The target is a bacterial PIN domain nuclease.

Target sequence: MRLLLDTHIWIWSHAEAHKLSSEVARELTNPQNERYLSAVSVWETILLLEKKRIRSKGDFLDWFKRSKLALGLIEVPLNWEIAREIRYTTLGYRDPADRFLVATAKVYDLTLVTADERLMHIPGLKVLANR

Starting binder: QKIPVLEFGVHSIAFRLSLNITFYDVYKAAKAKGKSLEEAKELARQAAELVIKYEGKGDPEYAKRAREILNDFLKDIESQ

Folding the sequences together gives this model.
């Protein structure tokens, strides 16, 4: 599977792994799967650190480099195709970051890993649900 | 209320993935050399135990968690 981690799934994988379901934890730890991360999730994590909603043991950039290597994270670039995909979303959803993640998953044909029920019902989106 | 901490502890997904990669690489290499399913699993288990010995440095929490992970991954392989 080609897995796109939403921001909370990525944070939980390092901070609160008990919040991951058995299925999500199994797929995230399957050596045959790919793990993708959007720059939007890195930005959201930095905002959470600035707001003191999460904490890092030491320098965040060093931690991020270690996470990228340890999980084999593949960066998904933002481009015009993603931007066009965002403009058509009318899902009653107002979070810009989630709109970027949904559009990214659709454009690159990735499976979005998420615990957000609102994202599980989007037409054309492949989801690995953390229930 | 304690805020979440970004870390690389023995309960992290990163630790679990690292052990699963070690086991799976040895398992696949043994199978590619014509070893039976059971021989390949045993060689992979032995490789994982060496990692536990040298990386764990005698820490019982490290060894306990690593063996739980290995057992779970063995069950996944057996179901394939």
């Amino acid at each position: 599977m080609r897995l796109l981690l939403d921001t909370h799934i990525w944070i939980w994988s390092h901070a609160e792994a008990h919040k991951l379901s058995s299925e999500v934890a199994r797929e995230l730890t399957n050596p045959q799967n790919e793990r993708y991360l959007s720059a939007v999730s890195v930005w959201e994590t930095i905002l959470l650190l600035e707001k003191k909603r999460i904490r890092s043991k030491g320098d965040f950039l060093d931690w991020f480099k270690r996470s990228k290597l340890a999980l084999g994270l593949i960066e998904v670039p933002l481009n015009w195709e993603i931007a066009r995909e965002i403009r058509y979303t009318t899902l009653g959803y107002r979070d810009p970051a989630d709109r970027f993640l949904v559009a990214t998953a659709k454009v690159y044909d990735l499976t979005l890993v998420t615990a957000d029920e609102r994202l599980m019902h989007i037409p054309g989106l492949k989801v690995l649900a953390n229930r | 209320q304690k805020i979440p901490v970004l870390e690389f502890g023995v309960h992290s997904i990163a630790f679990r993935l690292s052990l699963n990669i070690t086991f799976y690489d040895v398992y696949k290499a043994a199978k590619a050399k014509g070893k039976s399913l059971e021989e390949a699993k045993e060689l992979a288990r032995q490789a994982a135990e060496l990692v536990i010995k040298y990386e764990g440095k005698g820490d019982p929490e490290y060894a306990k968690r690593a063996r739980e992970i290995l057992n779970d991954f063995l069950k996944d392989i057996e179901s394939q």

All structures and binding outcomes here are computed predictions, with no measured affinities behind them.

## Mutant 1: positions 17 and 21

The binder takes histidine in place of Leu17 and glutamine in place of Ile21, both in its first helix. Leu17 lies against the target's Thr29, Arg35 and Leu71, and Ile21 against its Pro31.

The result is a predicted loss. Both new residues keep those neighbors, and His17 adds a hydrogen bond to Arg35. Burying more polar groups may be costly, though neither swap can be blamed alone.

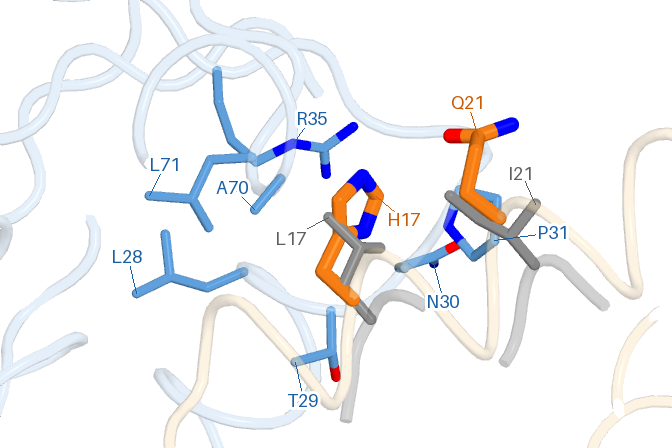
His17 and Gln21 near target Thr29, Pro31, Arg35 and Leu71, with old side chains gray, new ones orange and target residues blue. The close-ups each come from a single predicted structure, whose polar contacts are dashed; the discussion ignores those that don't recur across predictions.

## Mutant 2: position 13

Valine goes in place of Ile13, which sits in the first helix, contacts the target's Ser13, Leu20, Ala25, Leu28 and Thr29, and shares a backbone hydrogen bond with Ser13.

Predicted binding holds steady, so isoleucine stays. Valine loses Leu20 and Ala25 but reaches target Leu71, and its similar branched, nonpolar shape probably suffices.

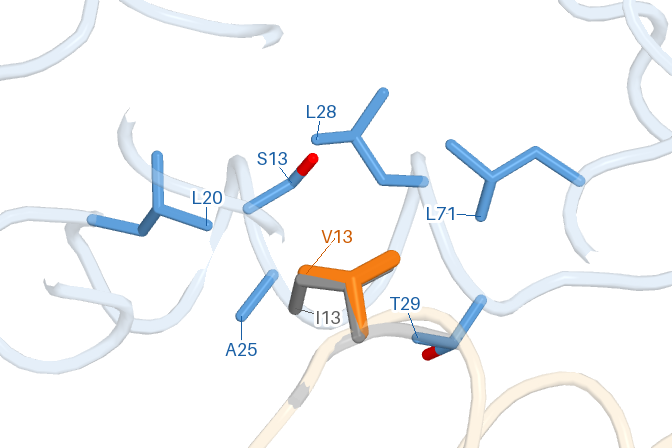
Valine in place of Ile13, among target Ser13, Leu20, Ala25, Leu28, Thr29 and Leu71.

## Mutant 3: position 5

Here glutamate stands in place of Val5, which rests on the target's Arg55 and Lys57 from the binder's N-terminal loop.

A predicted gain makes this the running best. Glu5 keeps both neighbors and forms a salt bridge with Arg55. A negative charge likely suits these positive side chains better than valine does.

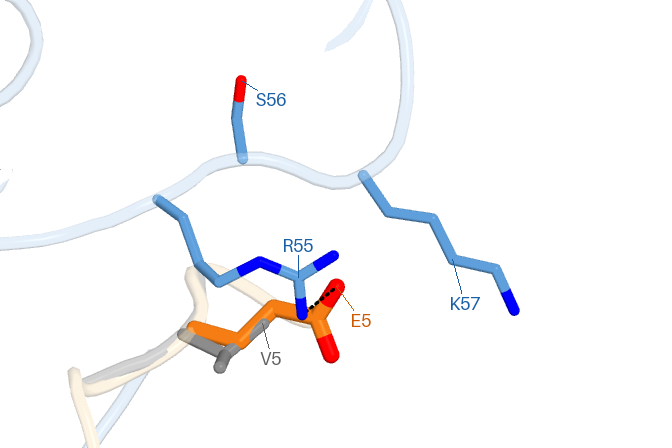
Glutamate in place of Val5, beside target Arg55 and Lys57.

## Mutant 4: position 8

This mutant has aspartate in place of Phe8, a loop residue touching the target's His14, Trp63, Arg66, Ser67 and Ala70.

It brings a predicted loss. Asp8 hydrogen-bonds to His14 but leaves the rest of the patch, which suggests that a polar bond cannot replace the ring's broad coverage.

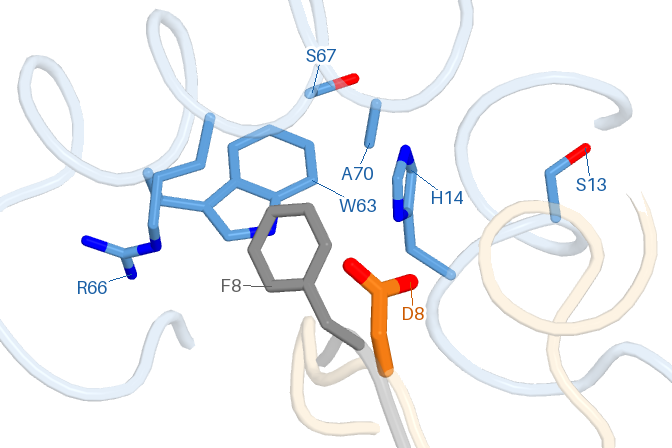
Aspartate in place of Phe8, near target His14, Trp63, Arg66, Ser67 and Ala70.

## Mutant 5: position 21

Threonine comes in place of Ile21, which leans on the target's Pro31.

The prediction is essentially unchanged, and isoleucine remains. Thr21 only grazes Pro31, so this contact seems to contribute little.

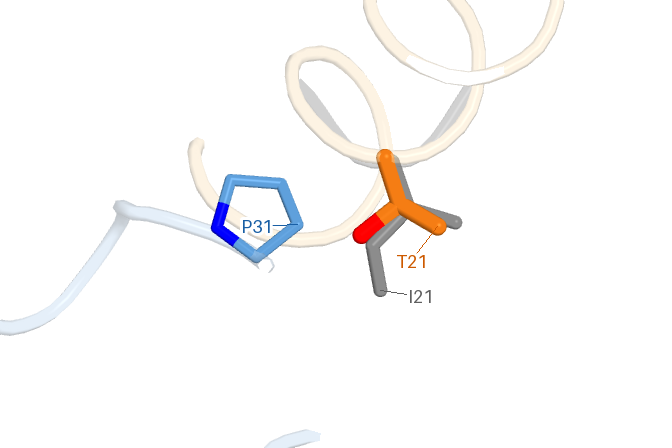
Threonine in place of Ile21, next to target Pro31.

## Mutant 6: position 14

The swap is proline in place of Ala14, which brushes the target's Ser13, His14, Ala70 and Leu71 from near the start of the first helix.

This yields a predicted gain, and Pro14 joins the running best. Its ring settles against His14, Ala70 and Leu71. Proline is often comfortable in a helix's first turn, so it may steady the backbone while filling space.

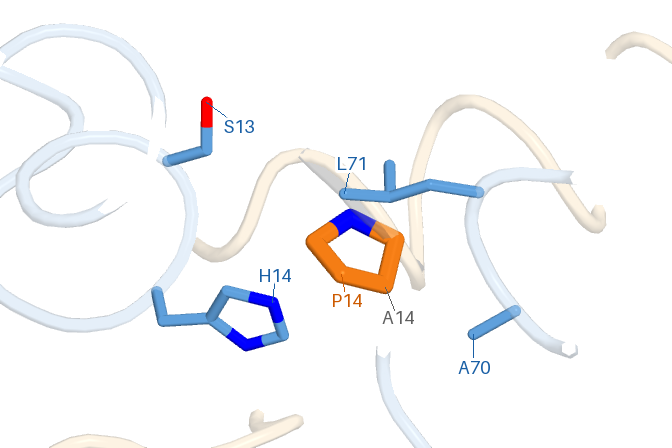
Proline in place of Ala14, near target Ser13, His14, Ala70 and Leu71.

## Mutant 7: positions 5 and 13

Aspartate in place of Glu5 is paired with asparagine in place of Ile13. Glu5 lies along the target's Arg55 and Lys57, while Ile13 meets its Ser13, Leu20, Ala25 and Thr29.

The predicted loss is large, and the binder can no longer be placed reliably. A polar amide in a largely nonpolar pocket is a plausible cause, but the shorter acid could also contribute.

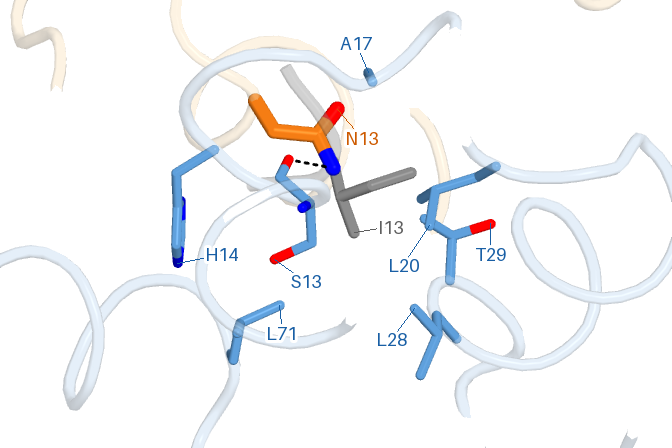
Asparagine in place of Ile13, with target Ser13, Leu20, Leu28, Thr29 and Leu71.

## Mutant 8: positions 7 and 25

The binder receives aspartate in place of Glu7 and lysine in place of Asp25. Glu7, in the loop, hydrogen-bonds through its backbone to the target's His14; Asp25, in the first helix, has no lasting target contact.

Predicted binding hardly moves, and neither swap is kept. Asp7 preserves the backbone bonding, which needs no particular side chain, and Lys25 stays clear of the target.

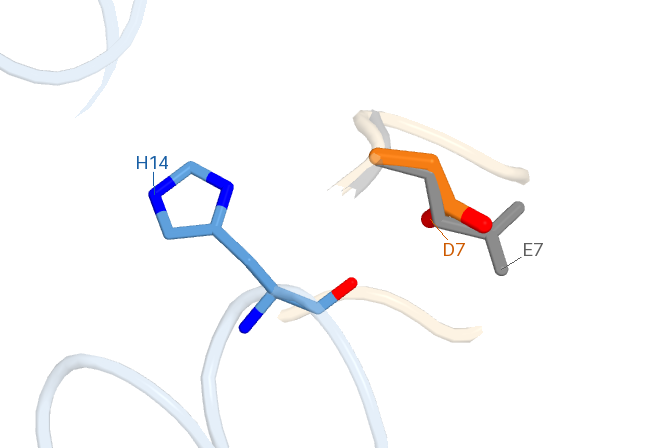
Aspartate in place of Glu7, beside target His14.

## Mutant 9: position 3

Valine stands in place of Ile3, a loop residue lying against the target's Ile54 and Arg55.

There is no real predicted change, so Ile3 stays. Valine keeps both neighbors and also meets target Arg53, suggesting that isoleucine's extra carbon is dispensable.

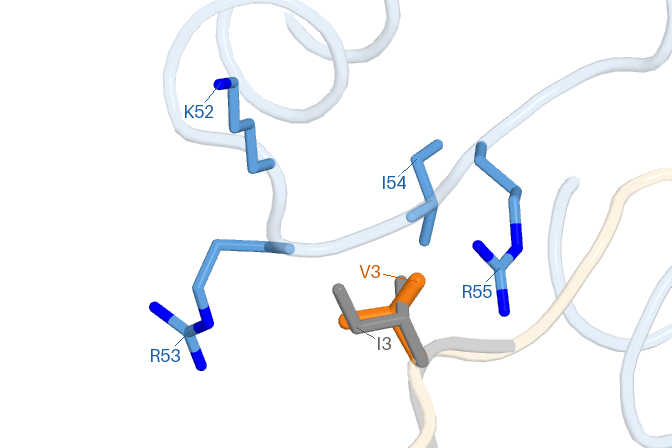
Valine in place of Ile3, along target Lys52 to Arg55.

## Mutant 10: position 13

Histidine goes in place of Ile13, whose neighbors are the target's Ser13, Leu20, Ala25 and Thr29.

A large predicted loss follows, with no dependable bound arrangement to inspect. This swap comes alone, so position 13 is clearly sensitive; a flat, polar ring probably fits the pocket poorly.

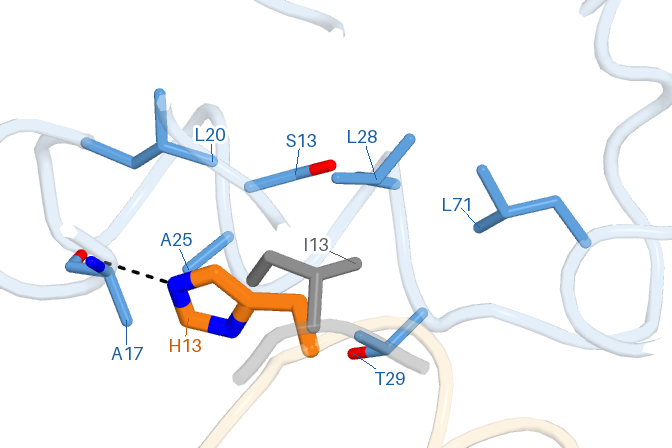
Histidine in place of Ile13, among target Ser13, Leu20, Ala25, Leu28 and Thr29.

## Mutant 11: position 13

Now threonine sits in place of Ile13, in the same pocket of target Ser13, Leu20, Ala25 and Thr29.

The outcome is a predicted loss. Thr13 adds a hydrogen bond to the backbone of Ser13 but lets go of the other neighbors. Threonine is shaped much like the tolerated valine, so its polar hydroxyl is the likely problem.

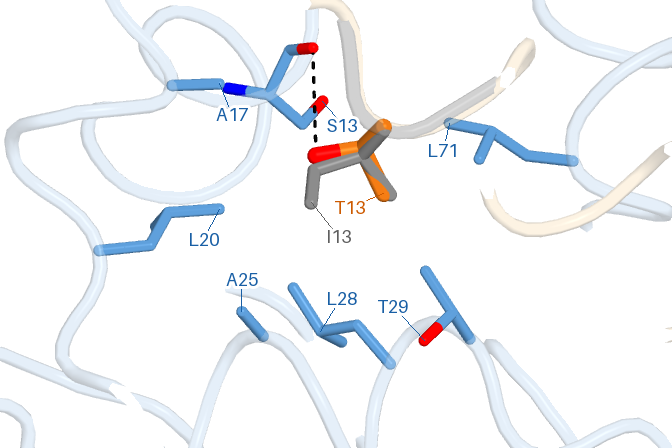
Threonine in place of Ile13, near target Ser13, Leu20, Ala25 and Thr29.

## Mutant 12: position 3

This mutant carries glutamate in place of Ile3, which contacts the target's Ile54 and Arg55.

It comes out about level in the prediction and is set aside. Glu3 retains those contacts, reaches target Arg53 and adds a hydrogen bond with Arg55 involving the backbone. No salt bridge appears, perhaps explaining why the charge earns nothing here.

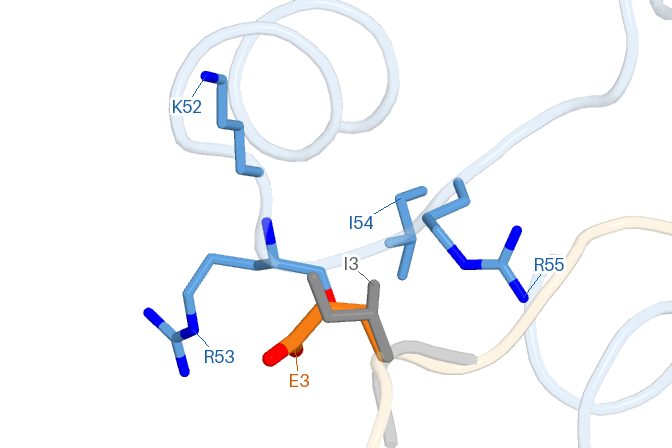
Glutamate in place of Ile3, beside target Arg53, Ile54 and Arg55.

## Mutant 13: position 17

Glutamine comes in place of Leu17, which nestles among the target's Thr29, Arg35 and Leu71.

The swap causes a large predicted loss. Gln17 keeps Thr29 and Leu71 but loses Arg35. Elsewhere, binder Phe8, Asn20 and Ile21 lose contacts, while Pro4 and Ile13 pick some up. Leucine's compact, nonpolar side chain may be what seats the helix.

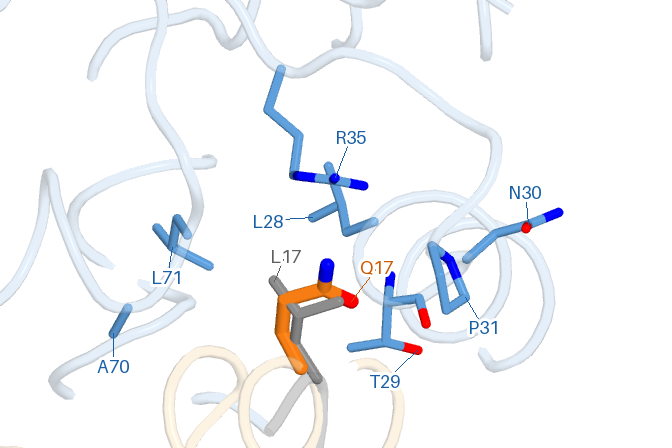
Glutamine in place of Leu17, near target Thr29, Arg35 and Leu71.

## Mutant 14: positions 4 and 17

Valine in place of Pro4 accompanies tyrosine in place of Leu17. Pro4, in the loop, touches the target's Glu16 and bonds to the backbone of its Arg55; Leu17 meets its Thr29, Arg35 and Leu71.

Together they give a predicted loss. Yet Val4 adds target Ile54 and a backbone bond to Arg53, while Tyr17 adds Pro31, Ala70 and a hydrogen bond to Arg35. Binder Leu6 does lose target His14, but the contacts do not clearly explain the result or single out either swap.

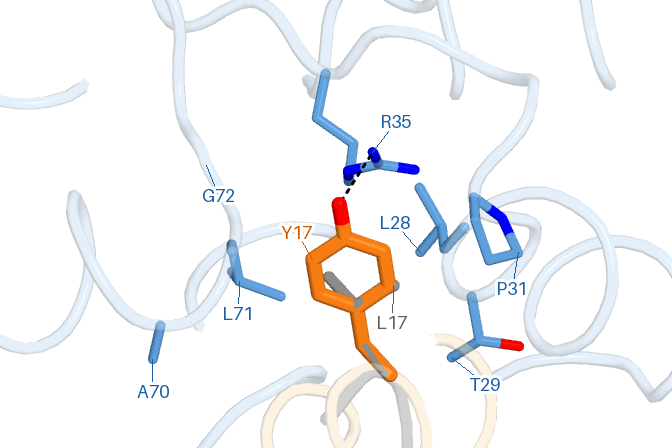
Tyrosine in place of Leu17, among target Thr29, Pro31, Arg35, Ala70 and Leu71.

## Mutant 15: positions 12 and 75

The swaps are threonine in place of Ser12 and alanine in place of Lys75. Ser12, just before the first helix, skims the target's Ser13 and Ala17; Lys75, in the third helix, makes no consistent target contact.

The pair produces a predicted gain, and both enter the running best. Thr12 rests against target His14, Ala75 remains off the interface, and binder Asp76 now meets target Arg26. Threonine's extra methyl group or a better-settled third helix could be responsible; their effects cannot be separated.

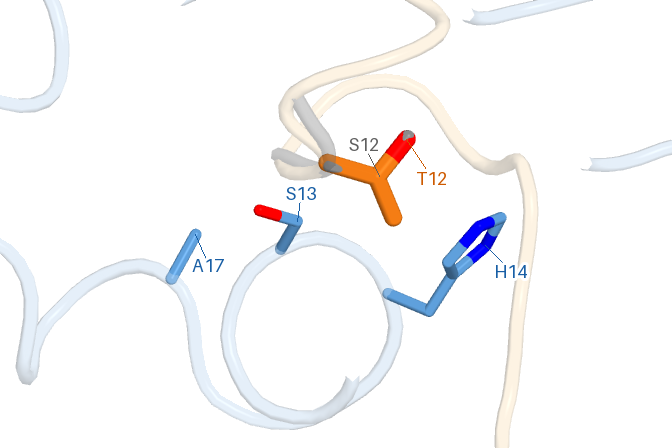
Threonine in place of Ser12, near target Ser13, His14 and Ala17.

## Mutant 16: position 24

Phenylalanine goes in place of Tyr24, a first-helix residue that covers the target's Pro31 and Gln32 and hydrogen-bonds to Gln32.

Predicted binding is much the same, so tyrosine stays. Phe24 keeps the ring contacts without the hydrogen bond, implying that the hydroxyl adds little.

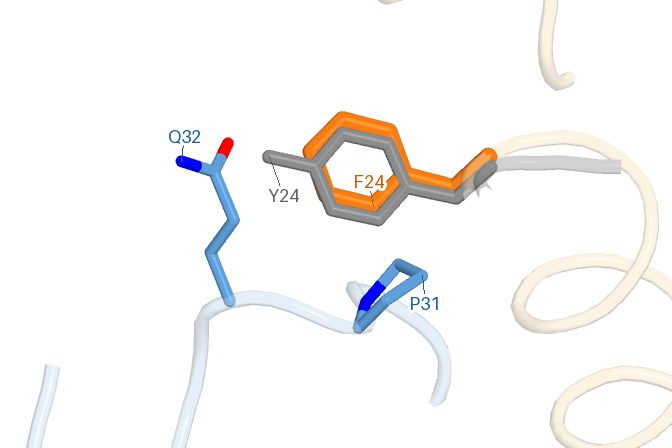
Phenylalanine in place of Tyr24, beside target Pro31 and Gln32.

## What the target wants

The overall best is mutant 15, carrying Glu5, Thr12, Pro14 and Ala75. It shows a large predicted gain over the start, with a confidently modelled interface.

Final binder: QKIPELEFGVHTIPFRLSLNITFYDVYKAAKAKGKSLEEAKELARQAAELVIKYEGKGDPEYAKRAREILNDFLADIESQ

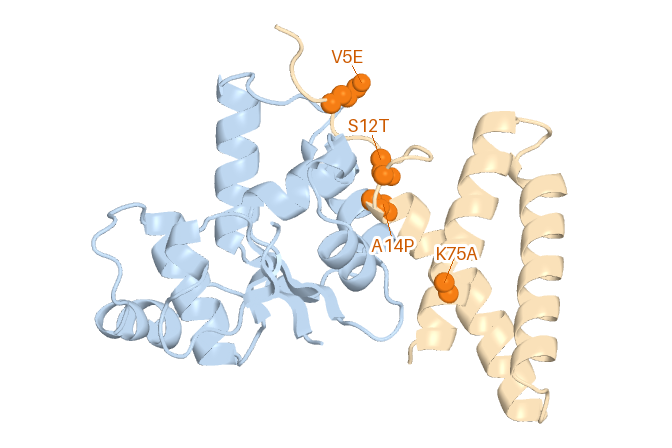
The whole final complex, with the target pale blue, the binder pale orange and side chains that differ from the start as orange spheres.

The predictions favor nonpolar anchors on the binder: a ring at 8 beside target Trp63, isoleucine or valine at 13 near target Ser13 and Thr29, and leucine at 17 against target Arg35 and Leu71. They also favor glutamate at 5, paired with target Arg55, proline at 14, and Thr12 together with Ala75. Binder Pro4 and Leu6 hold the loop to Arg55 through backbone bonds, though neither is varied alone.

Binder positions 3, 7, 21, 24 and 25 appear more forgiving. Avoid polar or charged side chains at 8, 13 and 17: even where they make a new hydrogen bond, the mutants carrying them show a predicted loss.